User: I have a nanobody designed against the bacterial protein MepB. How does it sit on its target?

MepB: MTIYKRIGDGPIQPYDVSDPIDFLVISARKDSSLGQFVFPKSILIKHKILSNKGEGGKRAIRIYPPWDAPTSLQAQKTQTWQLKYFLNIPVNEPIDISRTNILYDLE

Starting nanobody: QLQLVESGGGLVQAGGSMRLSCAASGSIYSYVMGWHRQAPGKQRELVAAIFVHETKYDDSVKGRFTISRDNTKNTVYLQMNSLKVEDTAVYYCARSYFPDDPWNYWGQGTQVTVSS

The two are predicted to dock like this:
Amino acid sequence: MTIYKRIGDGPIQPYDVSDPIDFLVISARKDSSLGQFVFPKSILIKHKILSNKGEGGKRAIRIYPPWDAPTSLQAQKTQTWQLKYFLNIPVNEPIDISRTNILYDLE
Amino acid sequence: QLQLVESGGGLVQAGGSMRLSCAASGSIYSYVMGWHRQAPGKQRELVAAIFVHETKYDDSVKGRFTISRDNTKNTVYLQMNSLKVEDTAVYYCARSYFPDDPWNYWGQGTQVTVSS
Repeated sequence: MTIYKRIGDGPIQPYDVSDPIDFLVISARKDSSLGQFVFPKSILIKHKILSNKGEGGKRAIRIYPPWDAPTSLQAQKTQTWQLKYFLNIPVNEPIDISRTNILYDLE
Repeated sequence: QLQLVESGGGLVQAGGSMRLSCAASGSIYSYVMGWHRQAPGKQRELVAAIFVHETKYDDSVKGRFTISRDNTKNTVYLQMNSLKVEDTAVYYCARSYFPDDPWNYWGQGTQVTVSS
């Protein structure tokens, strides 16, 4: 998943801790399965995804939806923290409104 | 409303095995799923919990019980081996949002009776 910005015709760069973002929302789909990750800014900072004063950050991250079955220990650790922020969007069932509210900090 | 329905309880001799199932009416991945039990005259206690790749067990059941799940069937299992009379209880399935959070949804329970 690419997660970068471009200012005018300049080079691509990571989002920065000073950018006015609240969440990074990433949709994921496989066959009839659909969901989205809702990563708050604090988690992006914790995992060094955002740059700070132009230093560090990432232009892309690997996401692990619940239908992925990673075998390496590091990928499993990454999937475990990412899935704390995952919202399932079922095709034929209602979305979990309570979890939606929690992830989007609406209550 | 999320519904949790336990099944698989019954009568079993000490030393035997039993598998409980908890069918959820909605998604269970990205949530903490847990099994609790309540023996007659006692408080409900956590037996086992699962969150993604992490599991947790009460000391009294470690090595004998195994929690697992099938995300495609929205079902959680409790495999109970080497059953003891003190395992006799009503077993409840539950769901919470994050580890160490309060349990938000509960099933109706299934009776497990272990005879000597």

Reply: All structures and binding effects here come from computation, not measurement. Numbering is sequential along each chain and follows no antibody scheme.

In CDR1, the nanobody's Y29 lies against MepB's P66, F86 and N88, hydrogen-bonding to the last. The backbone of S30 hydrogen-bonds to target R99, while Y31 rests on that arginine and hydrogen-bonds to target D96.

CDR2 meets a helical stretch: F51 covers MepB's T80 and K84, V52 touches its T80 and L83, and E54 also leans on T80. Binder H53 lies against target Q76 and hydrogen-bonds to Q79.

In CDR3, R95 forms a salt bridge with target D96, Y97 contacts target R99 and I102, and F98 shares that isoleucine.

User: What do the nanobody changes S30F, F51E and V52L do to binding?

Reply: They are predicted to weaken it, so the starting design remains the running best. The variant cannot be placed reliably, leaving its contacts unknown. Phenylalanine may crowd the backbone bond to target R99, while glutamate replaces the ring covering target T80 and K84, and leucine adds bulk near L83.

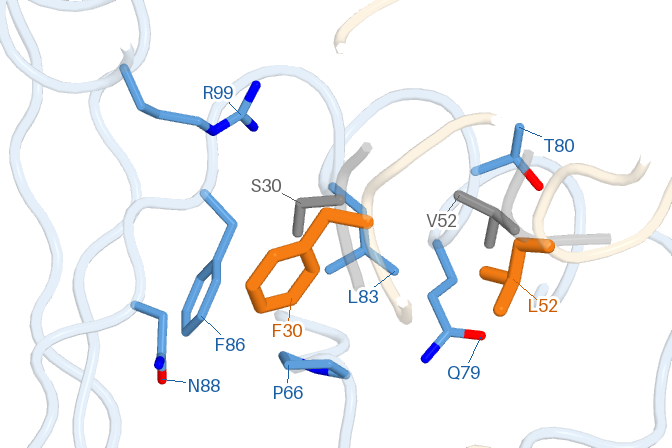
Binder changes S30F and V52L near target L83, F86 and R99, with old side chains gray, new ones orange and target residues blue. Here and below, any dashes link polar atoms that lie close in one sampled model; the text follows the consensus of the predictions, so the two can differ.

User: Does the Y31Q, F51D variant bind less well than the running best?

Reply: Yes, less well in the prediction. Both changes remove aromatic rings, one from target R99 and one from T80 and K84. No clear pose emerges, but the smaller polar side chains probably cover those surfaces poorly.

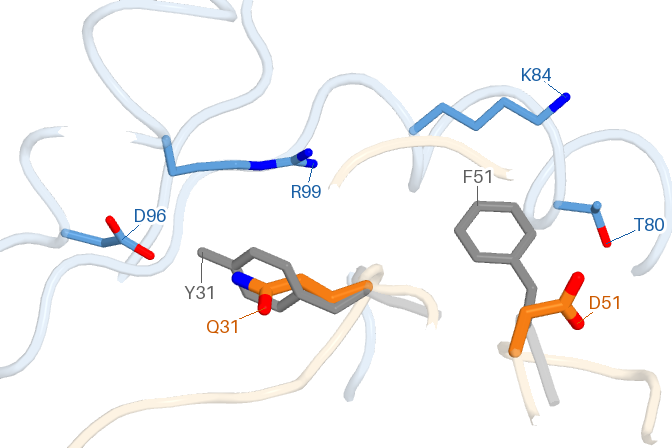
Y31Q and F51D with target T80, K84, D96 and R99.

User: Should S30A, V32T and E54D go into affinity maturation?

Reply: They are optional: predicted binding seems unaffected, and they are not carried forward. A30 keeps the bond to target R99, which needs only the backbone. Binder position 32 has no stable contact either way. The shorter D54 only grazes target T80, and binder Y29 loses its packing against N88, with no evident net cost.

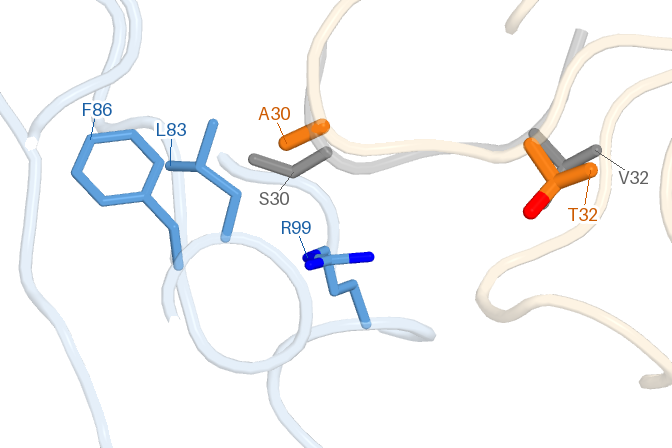
S30A and V32T with target L83, F86 and R99.

User: What happens to binding with S30Y and E54Y?

Reply: Computed binding weakens. Large rings replace the serine bonded to target R99 and the glutamate resting on target T80. Crowding is plausible, though the variant's placement is too uncertain to confirm it.

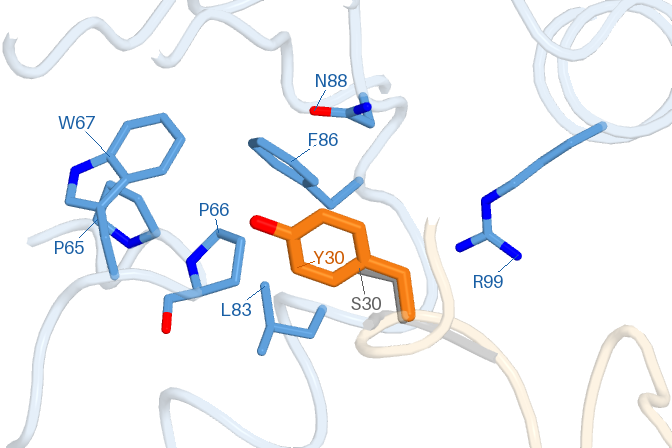
S30Y, overlaid on the earlier pose, with target P66, F86 and R99.

User: Does the nanobody bind less well with S30G and F51Y?

Reply: Yes, it is predicted to, and its new contacts are unresolved. Glycine could loosen the backbone that bonds to target R99, while tyrosine adds a hydroxyl to the ring over target T80 and K84. This round cannot separate their effects.

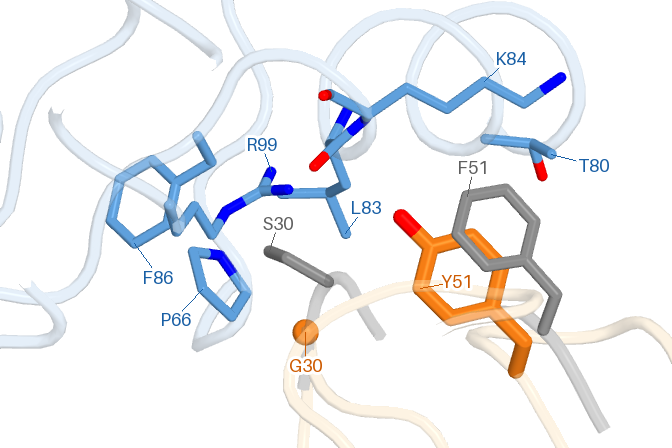
F51Y and S30G with target T80, K84, F86 and R99.

User: Are S27N, Y31R and R95L worth including?

Reply: No; they seem to undermine modelled binding. Binder S27 only brushes target N88, but Y31 and R95 both engage target D96. Leucine cannot form the salt bridge, and R31 would bring positive charge beside target R99. Either could hurt, although there is no dependable pose to check.

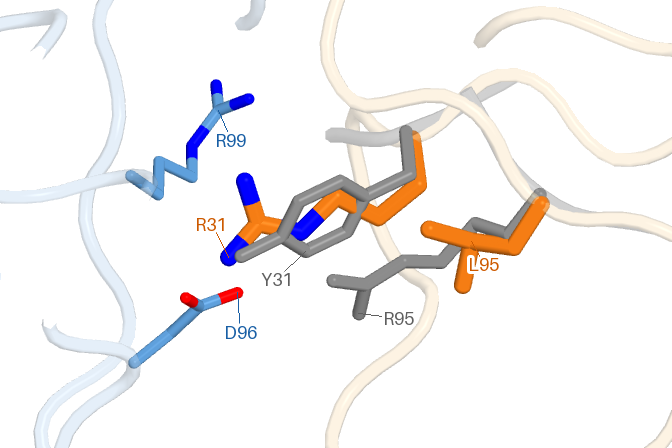
Y31R and R95L, overlaid on the earlier pose, with target D96 and R99.

User: How do S30N, F51N and E54R affect binding?

Reply: They weaken it in the prediction, and the variant finds no convincing placement. Losing the ring over target T80 and K84 is one likely cost. The other changes enlarge the residue bonded to target R99 and reverse a charge beside T80.

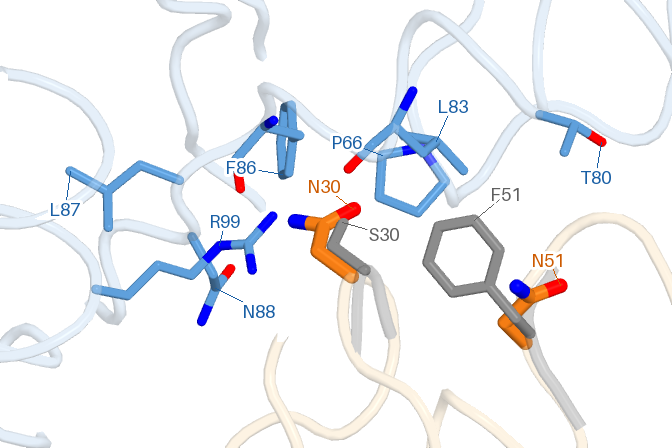
S30N and F51N, overlaid on the earlier pose, with target T80, F86 and R99.

User: Is the S27P, Y31Q, Y97D variant a poorer binder than the running best?

Reply: Yes, it is expected to be. Both tyrosines resting on target R99 disappear, and aspartate seems a poor partner for the hydrophobic I102 nearby. Proline may also reshape CDR1 near target N88. These are inferences from the old contacts, since the new ones are uncertain.

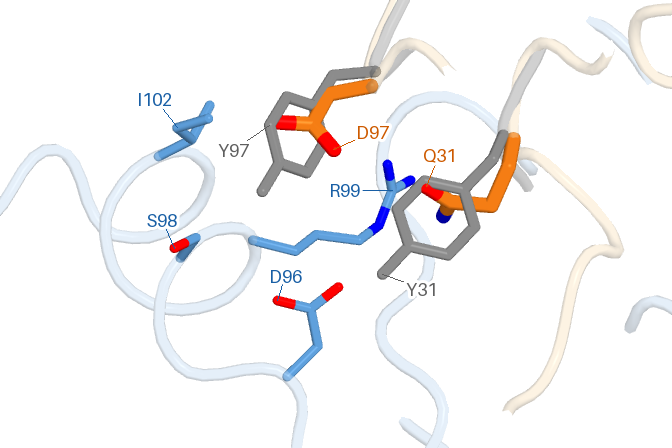
Y97D and Y31Q, overlaid on the earlier pose, with target D96, R99 and I102.

User: Should S30A go in by itself?

Reply: No; alone it seems to undermine predicted binding, and it yields no trustworthy pose. The contacts do not explain this, because alanine keeps the backbone bond to target R99 when V32T and E54D accompany it.

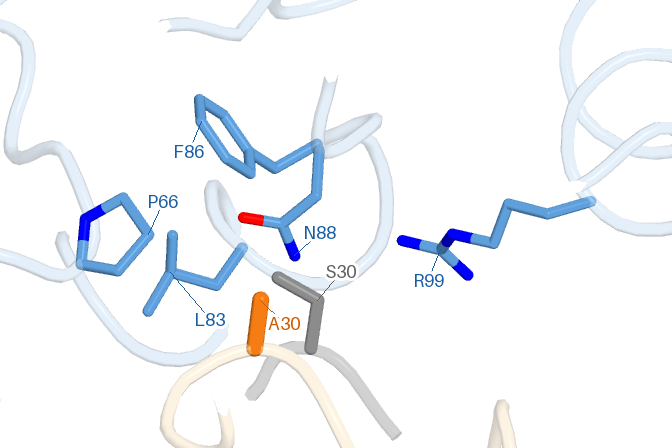
S30A with target P66, F86 and R99.

User: What do Y29F and F51D do to binding?

Reply: They are computed to weaken it. Phenylalanine lacks the hydroxyl that may supply Y29's bond to target N88, and aspartate again removes the ring from target T80 and K84. With the pose unsettled and both changed together, neither can take the blame alone.

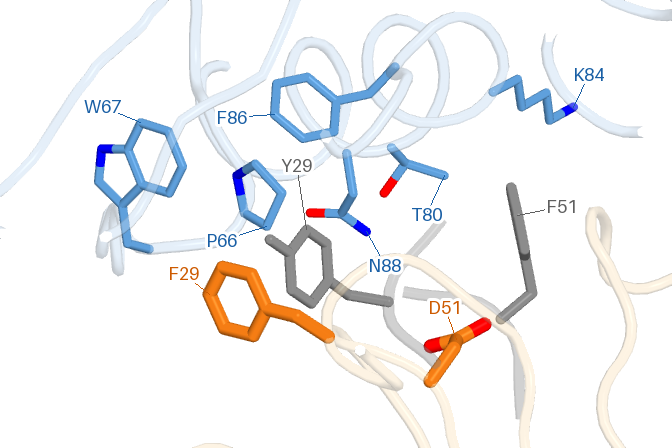
Y29F and F51D with target P66, T80, K84 and N88.

User: Does the S30A, F51Y, Y97Q variant bind less well than the running best?

Reply: No, it is predicted to bind better, and it becomes the running best with all three changes. Where Y97 simply lies against target R99 and I102, Q97 hydrogen-bonds to D96 and R99, adds a backbone bond to R99 and still rests against it. An amide can both donate and accept hydrogen bonds, which suits this acidic and basic pair.

Y51 keeps the ring on target T80 and K84 and adds a bond to K84's backbone. A30 retains its bond to target R99 and now touches F86. Elsewhere, binder V52 reaches target Q79 and F98 reaches R99, while Y29 loses its packing on N88. Y97Q is the only change new to this round, but it may depend on its partners.

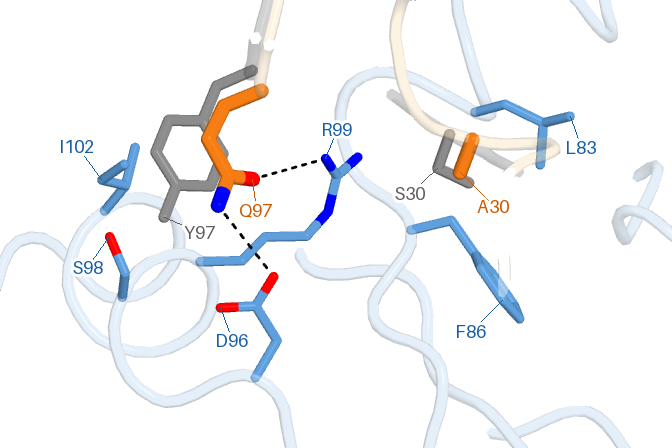
Y97Q and S30A with target F86, D96, R99 and I102.

User: Should V32T, Y51N and Q97Y be added to that design?

Reply: No; they seem to undermine predicted binding severely, and no reliable pose remains. Asparagine is probably too short to replace Y51 against target T80 and K84, and restoring Y97 removes the amide that links target D96 and R99.

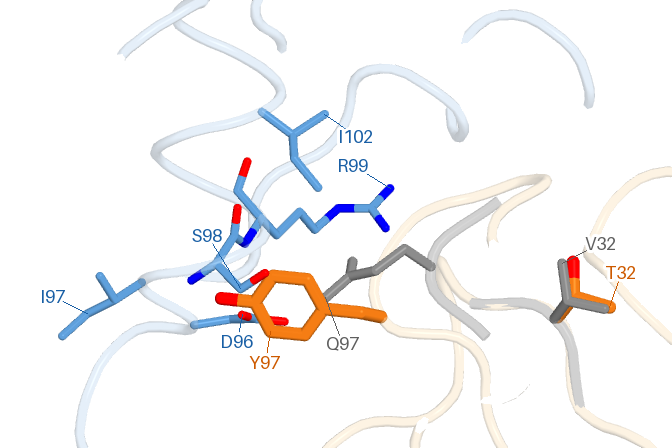
Q97Y and V32T, overlaid on the earlier pose, with target D96, R99 and I102.

User: What is the effect of Y51Q with V52L?

Reply: Modelled binding weakens sharply. Glutamine can hydrogen-bond but offers no flat ring to target T80 and K84, and leucine may fit poorly where valine meets target Q79, T80 and L83. The new arrangement is too uncertain to tell which matters more.

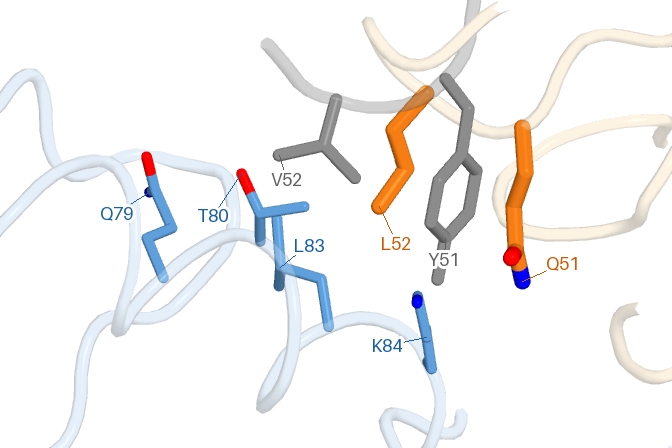
V52L and Y51Q with target Q79, T80, L83 and K84.

User: Does the N104D variant bind less well than the running best?

Reply: No, it binds better in the prediction, so N104D is carried forward. This change stands alone and earns the credit, yet the contacts do not explain it: neither side chain at this CDR3 position steadily touches MepB. An effect on loop shape or overall charge is possible.

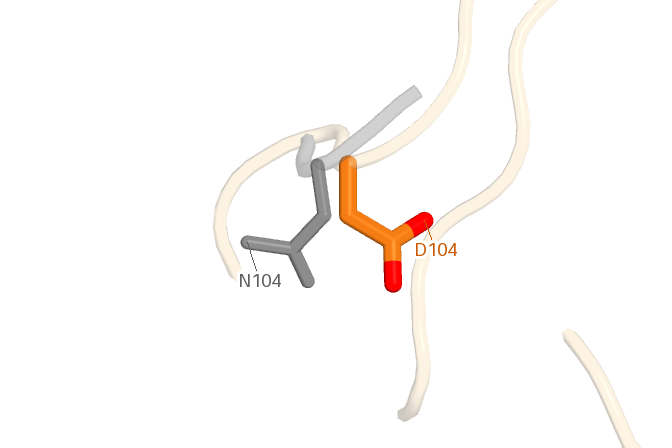
N104D, with no target residue close enough to be drawn.

User: Do Y29W, V52T and Q97Y belong in the design?

Reply: No; they seem to undermine computed binding badly, leaving the pose undefined. Tryptophan may be too bulky where Y29 now meets target P66 and L83, and threonine puts a hydroxyl near that same leucine. Q97Y again gives up the amide bonded to target D96 and R99.

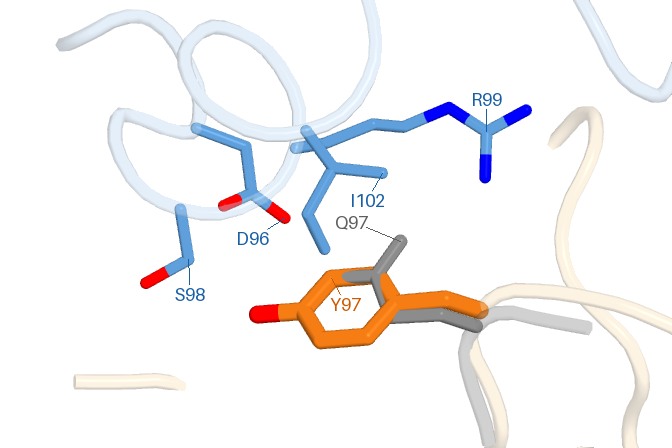
Q97Y with target D96, S98, R99 and I102.

User: What do H53R and P99T do to binding?

Reply: They are predicted to weaken it greatly. Arginine replaces the histidine that meets target Q76 and Q79. The binder's P99 has no lasting target contact, but proline restricts the backbone, so losing it might loosen CDR3. No credible pose is available to distinguish the two.

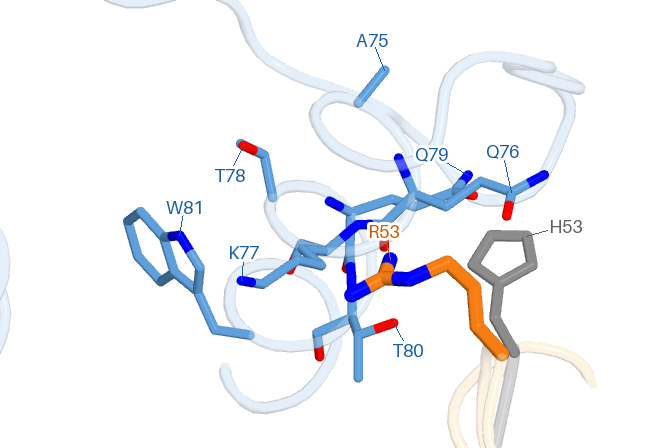
H53R, overlaid on the earlier pose, with target Q76, Q79 and T80.

User: Does the V32T, H53R variant bind less well than the running best?

Reply: No, it is predicted to bind better, and both changes are kept. Like histidine, R53 lies against target Q76 and hydrogen-bonds to Q79, while T32 still makes no steady contact. The differences appear elsewhere: binder Y51 gains a bond to the backbone of target T80, Q97 reaches target I102, and V52 lets go of target Q79 and T80.

A small resettling of the interface may explain the gain, though neither change is isolated. Since arginine is tolerated here, P99T or the pairing looks the likelier problem in the previous round.

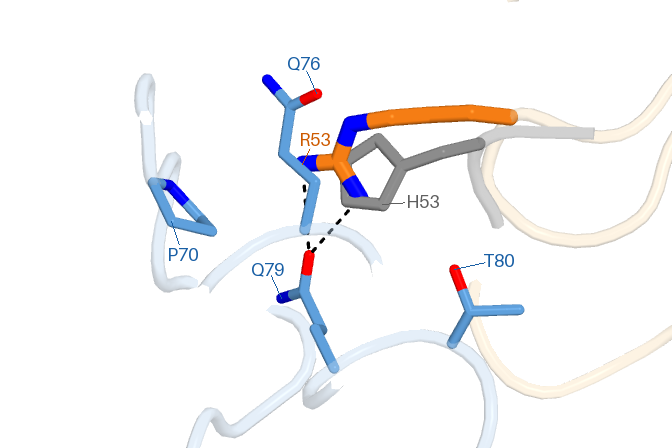
H53R with target P70, Q76, Q79 and T80.

User: Which design is best overall?

Reply: The one carrying S30A, V32T, F51Y, H53R, Y97Q and N104D. It is predicted to bind far better than the start, with a confidently modelled interface.

Its sequence: QLQLVESGGGLVQAGGSMRLSCAASGSIYAYTMGWHRQAPGKQRELVAAIYVRETKYDDSVKGRFTISRDNTKNTVYLQMNSLKVEDTAVYYCARSQFPDDPWDYWGQGTQVTVSS

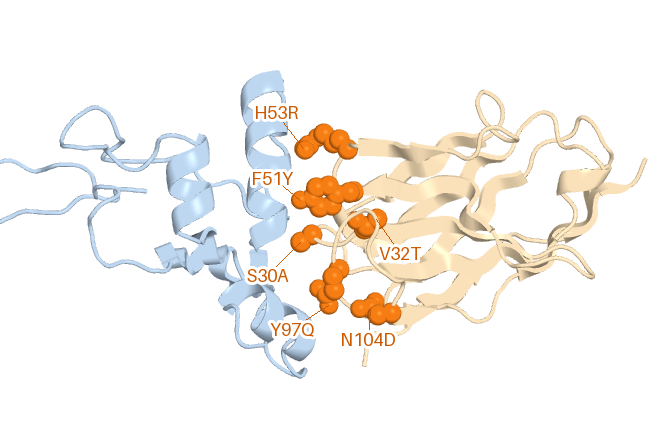
The final complex, with MepB pale blue, the nanobody pale orange and side chains that differ from the start as orange spheres.

User: What does MepB want from a binder?

Reply: At target D96 and R99, the predictions favor polar partners: binder R95 for the salt bridge, and Y31 and Q97 for hydrogen bonds with packing. They favor a small residue at binder position 30, whose backbone bonds to R99, although alanine fares well only in combination.

Along target Q76 to K84, they favor an aromatic ring at binder position 51, where tyrosine can also bond to the backbone, valine at 52 against L83, and histidine or arginine at 53. Binder Y29 and F98 add aromatic cover over target P66 and I102, respectively. Away from the contacts, binder D104 improves predicted binding.

The predictions disfavor variants with bulky residues at binder position 30, nonaromatic polar residues at 51, replacements for Y29, Y31, V52, R95 or P99, or a return to tyrosine at 97. Those warnings all come from combined changes, so they apply most firmly to the combinations tried.